A nanobody against an exposed loop of a DUF1858 domain

How does a protein grip a surface that is greasy and charged at once? That was the problem posed by this site on a DUF1858 domain-containing protein from a Marinimicrobia bacterium. A loop offered tryptophan, valine and proline amid acidic side chains, so a partner had to cover nonpolar surface without stranding a carboxylate.

The target sequence: MDLSPEITIEELVERYPELVGPLSEEGIVCLVCGEPTWGTLRDKIEEKGLDVGRIMMKLKQYLRESRGKI

The starting nanobody: EVQLVESGGGLVQPGGSLRLSCAASGSIYSIRGMAWYRQAPGKGRELVAGIESGDRLIYADSVKGRFTISRDNAKNTLYLQMNSLRPEDTAVYYCAFRIRLESARYATTYWGQGTLVTVSS

Structure prediction before any mutation:
């Protein structure tokens, strides 16, 4: 699935591994003992009390920069 | 191959209880994790509760203290005890197992077909 708040962490790590770092900077852990954690991206953002819109904008910008769209 | 079968859903009054079950069958080498998700009409799917590697339990804040996730390893069955049910718990509940098959190198996630829970006065 394309990047959206409804993506599971497992699918995010598989399809967008470069986002693990930026998410960790926000306190969102994607891997536990080498396995993707349970939950959707929205679940993890809201669990930390963060704004879904802001985080989604950050992640989409990061993907544009890291995938050579400069 | 793997099959997941959910059961135990139904109609219940607010304050009531239900126990969901999800049984896994097939050529299973190991079960690496298990979880319950739910999806209400018009909304995205959300995590309800999960068991990660190392038996760490995860609960959504909205269900903490009311729901208990558990498993029976001998039966490859996952349970969700739902107490103090509220109308906002109304959703289709899906089980998910992270399973490594006997013929596979890596674990993958398998999903059940869903069981409907309706909480209505």
């Amino acid at each position: 699935m394309d990047l959206s708040p409804e993506i599971t962490i497992e699918e995010l790590v598989e399809r967008y591994p470069e986002l693990v770092g930026p998410l960790s900077e926000e306190g969102i852990v994607c891997l536990v003992c080498g396995e993707p954690t349970w939950g959707t991206l929205r679940d993890k953002i809201e669990e930390k009390g963060l704004d879904v819109g802001r985080i989604m904008m950050k992640l989409k910008q990061y993907l544009r920069e890291s995938r050579g769209k400069i | 191959e793997v099959q997941l079968v959910e059961s135990g859903g139904g109609l219940v009054q607010p304050g009531g209880s239900l126990r969901l079950s999800c049984a896994a069958s097939g050529s299973i080498y190991s079960i690496r994790g298990m979880a319950w998700y739910r999806q209400a009409p018009g909304k995205g799917r959300e995590l309800v509760a999960g068991i990660e590697s190392g038996d760490r339990l995860i609960y959504a804040d909205s269900v903490k203290g009311r729901f208990t996730i558990s498993r029976d390893n001998a039966k490859n069955t996952l349970y969700l005890q739902m107490n103090s049910l509220r109308p906002e718990d109304t959703a289709v509940y899906y089980c998910a197992f992270r399973i490594r098959l006997e013929s596979a190198r890596y674990a993958t996630t398998y999903w059940g077909q869903g069981t409907l829970v309706t909480v209505s006065s």

Every structure and binding change here is a computer prediction, and none was observed in an experiment. Residues are numbered sequentially along each chain, without an antibody numbering scheme.

In the starting model, the binder's A35, Y37, L47, A96, R98 and T109 surrounded the target's W38, while its M34 and I51 made backbone hydrogen bonds to that residue. Each step was compared with the running best, initially this design.

The first step was R98Y, in CDR3. The arginine had formed a salt bridge with the target's E10, hydrogen-bonded to the backbone of P36 and lain against W38. Predicted affinity fell sharply, and the variant could not be placed reliably on the target. Tyrosine probably could not replace the combination of positive charge and flexible reach.

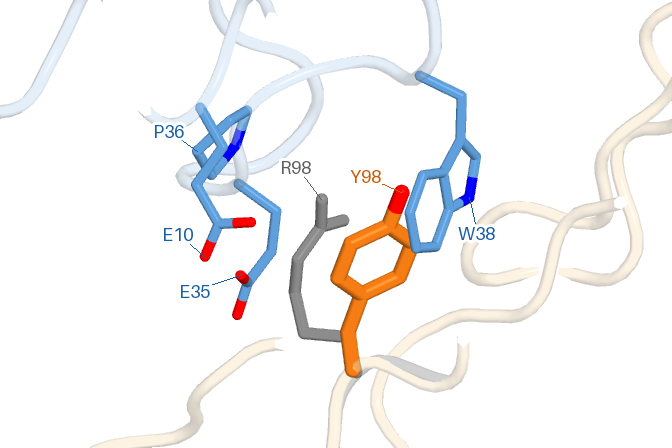
R98Y is overlaid on the earlier pose near E10, E35, P36 and W38, with the old side chain gray, the new one orange and target residues blue. Dashes in these pictures mark polar contacts in a single prediction; the text goes by what most predictions agree on, which may be fewer bonds.

Next came A35Y+E52Y+R98M. Besides the arginine, this replaced A35, which rested on the target's W38, and E52, which touched V32 and hydrogen-bonded to T37. The variant scored far below the running best and had no dependable pose. Lost charge or added bulk could have been responsible, but the causes could not be separated.

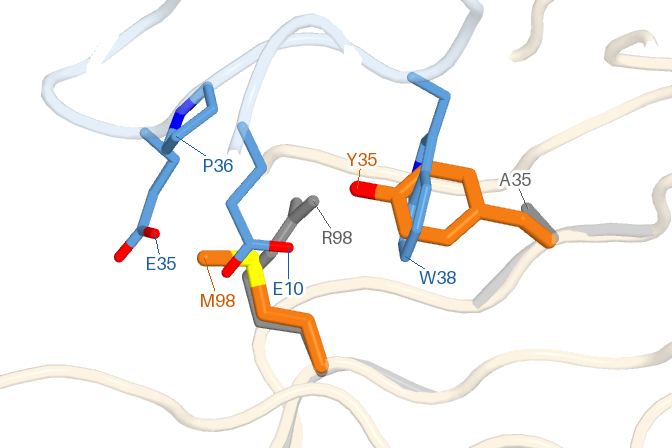
R98M and A35Y are overlaid on the earlier pose beside the target's E10, E35, P36 and W38.

T108L changed a CDR3 threonine that had no consistent contact with the target. It was predicted to be neutral and was not kept. The leucine found no steady partner either, so its extra nonpolar surface apparently had nothing to cover.

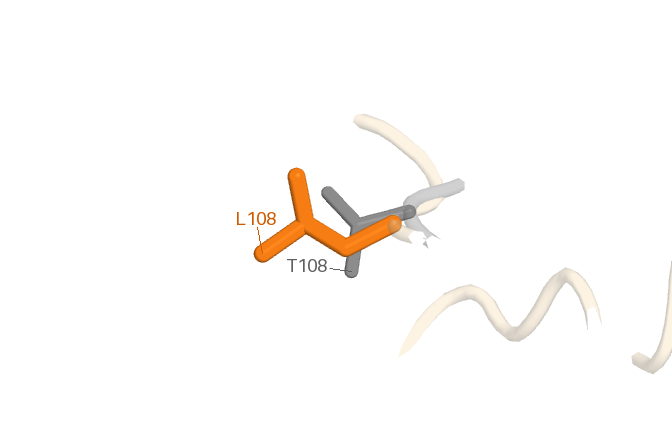
T108L is shown with no target residue near enough to draw.

A35S added a single hydroxyl to the CDR1 alanine lying against the target's W38. The prediction put it far behind, with no trustworthy complex. A plausible reading is that the space beside the indole ring was tight and nonpolar, a poor place to bury a hydroxyl.

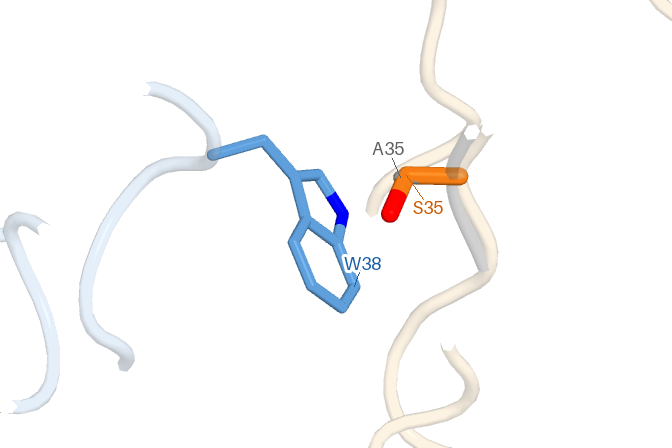
A35S is overlaid on the earlier pose next to the target's W38.

S53A removed a hydroxyl in CDR2, where the serine only grazed the target's E35. Predicted affinity rose, and this became the running best. The alanine settled against E35, perhaps because a methyl group could approach the glutamate's carbon chain without having to shed bound water.

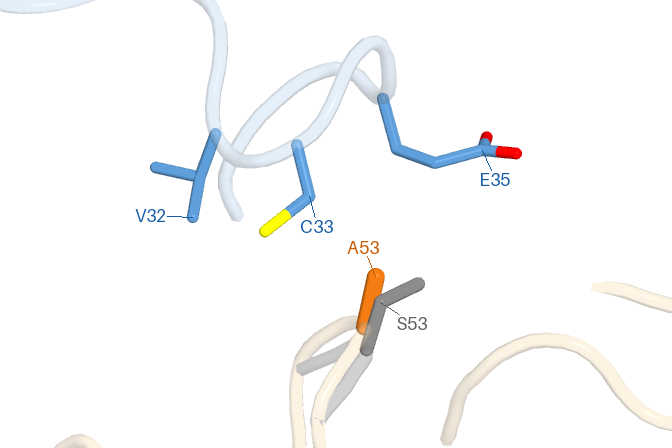
S53A is shown with the target's V32, C33 and E35.

R32S then replaced the CDR1 arginine that formed a salt bridge with the target's E35. The variant came out ahead in the prediction and was carried forward with A53. Serine hydrogen-bonded to E35, and the binder's R98 gained a salt bridge to that same glutamate. Removing one arginine may have left room for another, so counting the lost salt bridge alone would have misled us.

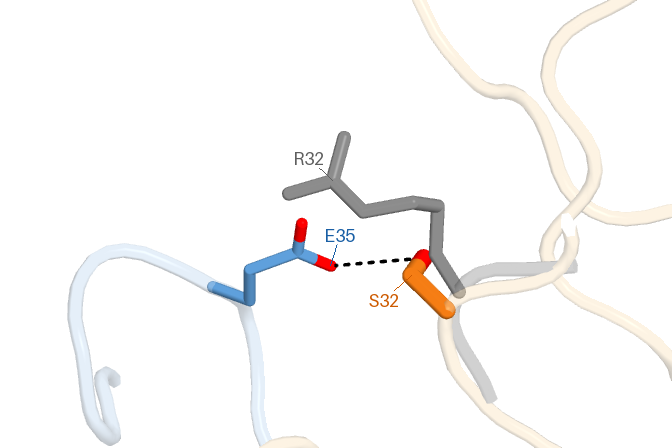
R32S is shown beside the target's E35.

G50M put a long side chain on a CDR2 glycine that just brushed the target's W38. It was predicted to be strongly deleterious, and no binding geometry could be trusted. The glycine's lack of a side chain had probably been leaving room for the target loop.

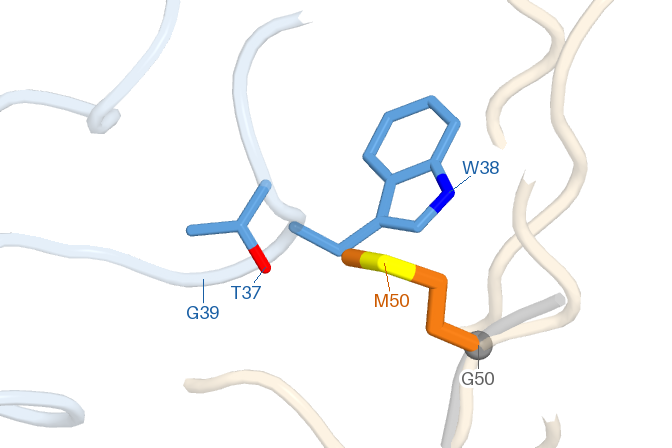
G50M is overlaid on the earlier pose with the target's T37, W38 and G39.

G33W changed another glycine at the edge of the target's W38, this time in CDR1. It scored far below the running best, without a convincing pose. A second indole most likely crowded the space that the target's own tryptophan needed.

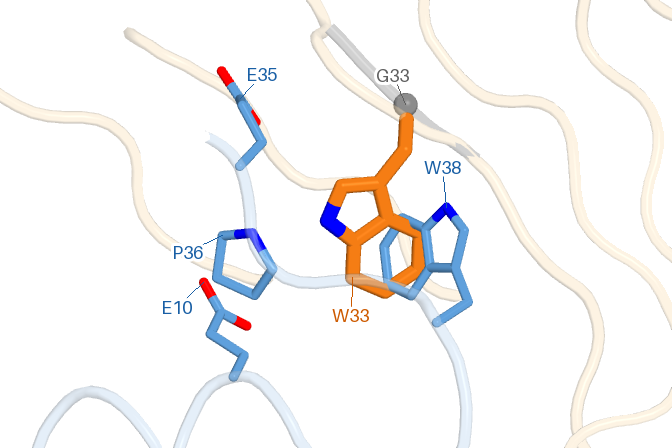
G33W is overlaid on the earlier pose among the target's E10, E35, P36 and W38.

G50Y returned to the CDR2 glycine and its faint contact with the target's W38. Predicted affinity dropped steeply. The tyrosine did lie against W38, but the binder's M34 and I51 lost their backbone hydrogen bonds to it, and E52 lost touch with V32. As suspected for methionine, bulk here seemed to keep the loop from seating, at a cost the new contact could not repay.

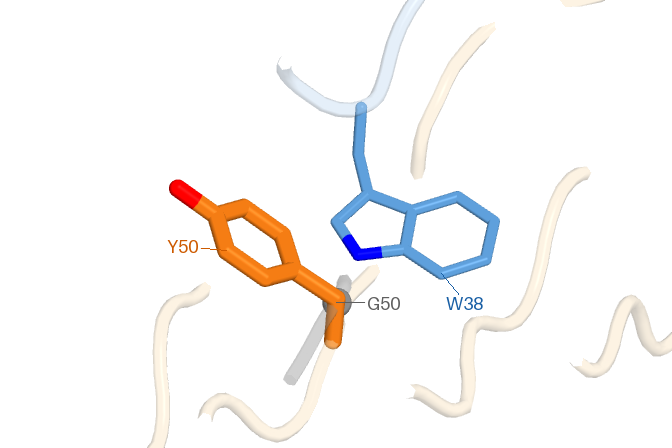
G50Y is shown against the target's W38.

T109I replaced a CDR3 threonine that hydrogen-bonded to the target's E10 and leaned on W38. It came out behind in the prediction. Isoleucine touched both residues but could not make the hydrogen bond, and the binder's R98 lost its salt bridge to E35. The hydroxyl evidently mattered, since a carboxylate gains little from a purely nonpolar neighbor.

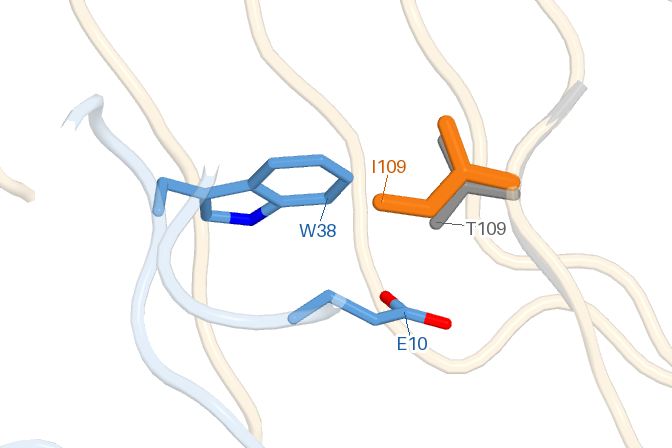
T109I is shown with the target's E10 and W38.

A35L offered a larger hydrocarbon in place of the methyl group against the target's W38. The substitution was predicted to be highly deleterious, leaving the pose uncertain. Taken with serine, this suggested that the position needed to be small as well as nonpolar.

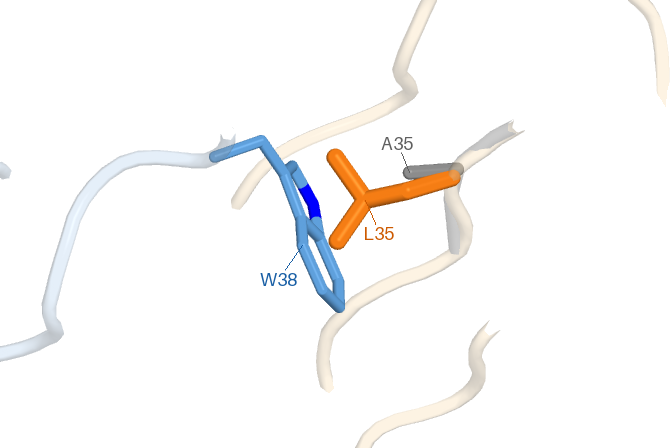
A35L is overlaid on the earlier pose beside the target's W38.

The next step was S32G+A35I+A53F. In the running best, S32 hydrogen-bonded to the target's E35, A35 met W38, and A53 now only skimmed C33. Predicted affinity fell a long way, and no reliable complex emerged. Crowding at position 35 would fit the leucine result, although the other substitutions may have contributed.

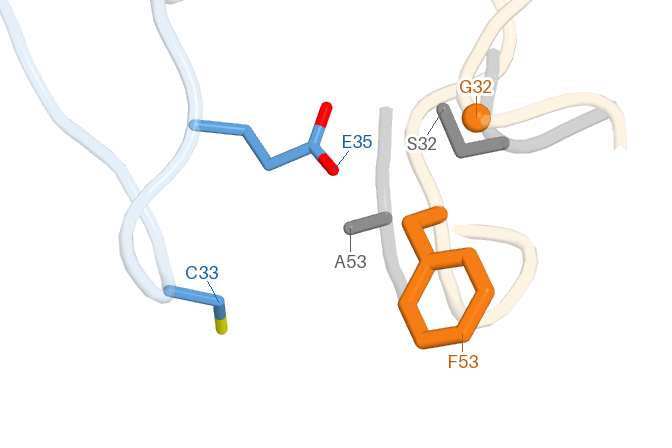
A53F and S32G are overlaid on the earlier pose near the target's C33 and E35.

A35T+E52Y+R98G altered the alanine against the target's W38, the glutamate against V32 and T37, and the arginine that reached E10, E35, P36 and W38. It scored far below the running best and could not be positioned with confidence. Glycine removed everything the arginine side chain had supplied, but with these substitutions made together, the effect of E52Y remained unknown.

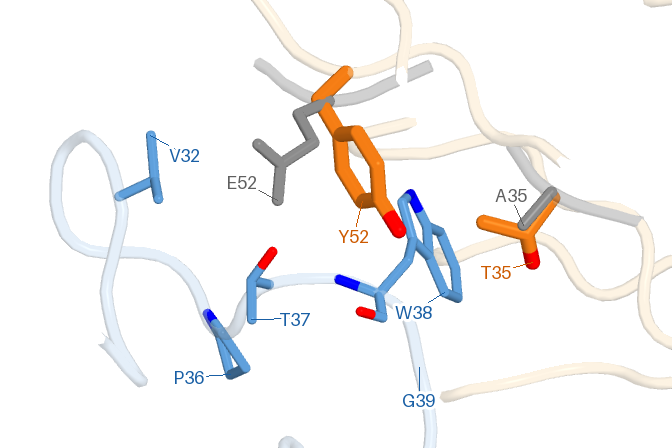
E52Y and A35T are overlaid on the earlier pose with the target's V32, P36, T37, W38 and G39.

In G33Y+T108S+T109D, the glycine had been marginally touching the target's W38, T108 was by now grazing E10, and T109 hydrogen-bonded to E10 while touching W38. The combination came out far behind in the prediction, with no credible pose. Aspartate might have repelled E10, and tyrosine might have crowded W38.

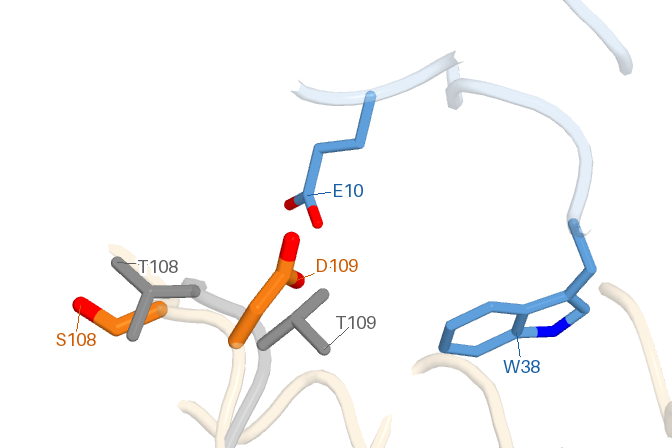
T109D and T108S are overlaid on the earlier pose near the target's E10 and W38.

G33Y was then made alone, at that same glycine bordering the target's W38. Predicted affinity again fell sharply, and the pose was unresolved. The tyrosine was thus enough for a large loss without the CDR3 substitutions. Like tryptophan, it was presumably too big.

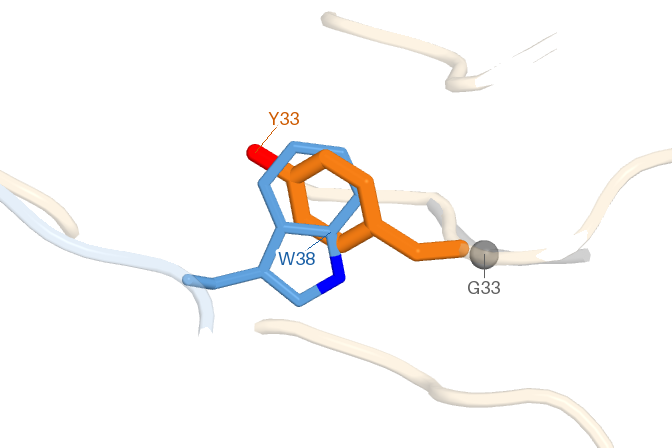
G33Y is overlaid on the earlier pose next to the target's W38.

G54N+L57Y+A107T changed two CDR2 residues and one in CDR3, none in steady contact with the target. It was predicted to be beneficial and became the running best. N54 rested against the target's V32, T107 lightly touched E35, and Y57 still made no regular contact. The binder's R98 gained contact with the P36 residue beyond its backbone hydrogen bond, but gave up the E35 salt bridge. Wider coverage of the loop may explain the gain, though no single substitution could be credited.

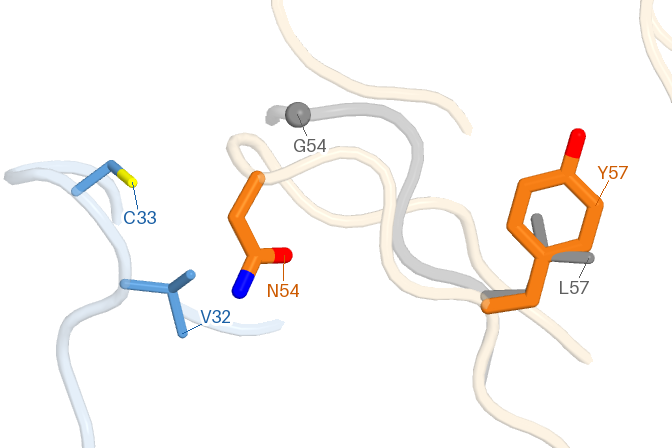
G54N and L57Y are shown with the target's V32 and C33.

The best design overall therefore carried R32S+S53A+G54N+L57Y+A107T. Its modelled interface was confident, and its predicted binding was far better than that of the start.

The final sequence: EVQLVESGGGLVQPGGSLRLSCAASGSIYSISGMAWYRQAPGKGRELVAGIEANDRYIYADSVKGRFTISRDNAKNTLYLQMNSLRPEDTAVYYCAFRIRLESARYTTTYWGQGTLVTVSS

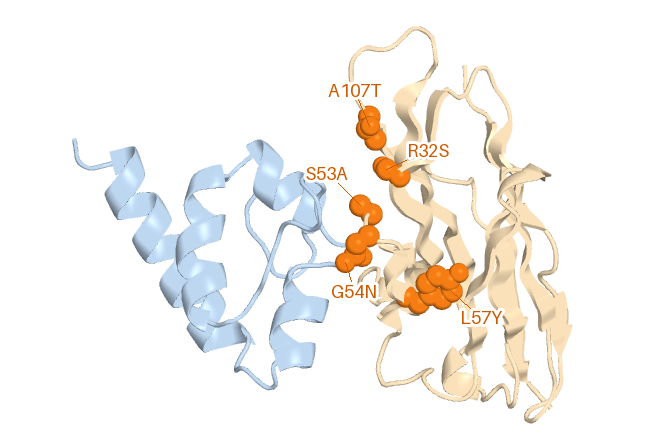
The final complex is shown with the target pale blue, the binder pale orange and the side chains that differ from the start as orange spheres.

So what did this target want? Above all, the predictions favored a close-fitting home for its W38, with glycine at binder positions 33 and 50, alanine at 35, and the backbone hydrogen bonds from M34 and I51 intact. The binder's Y37, L47 and A96 completed that lining, though they were never varied. For the target's E10, the predictions favored arginine at 98 and threonine's hydroxyl at 109, both of which also touched W38.

The predicted gains came around the rim, from small serine at 32 and alanine at 53 near the target's E35, and from the combination that brought N54 to its V32. The binder's E52 kept hydrogen bonds to T37 and the W38 backbone, while its E46 stayed near the like-charged D43, a possible liability that went untested. What the predictions argued against was bulk at 33, 35 or 50, a hydroxyl at 35, and removing the polar partners of the target's E10.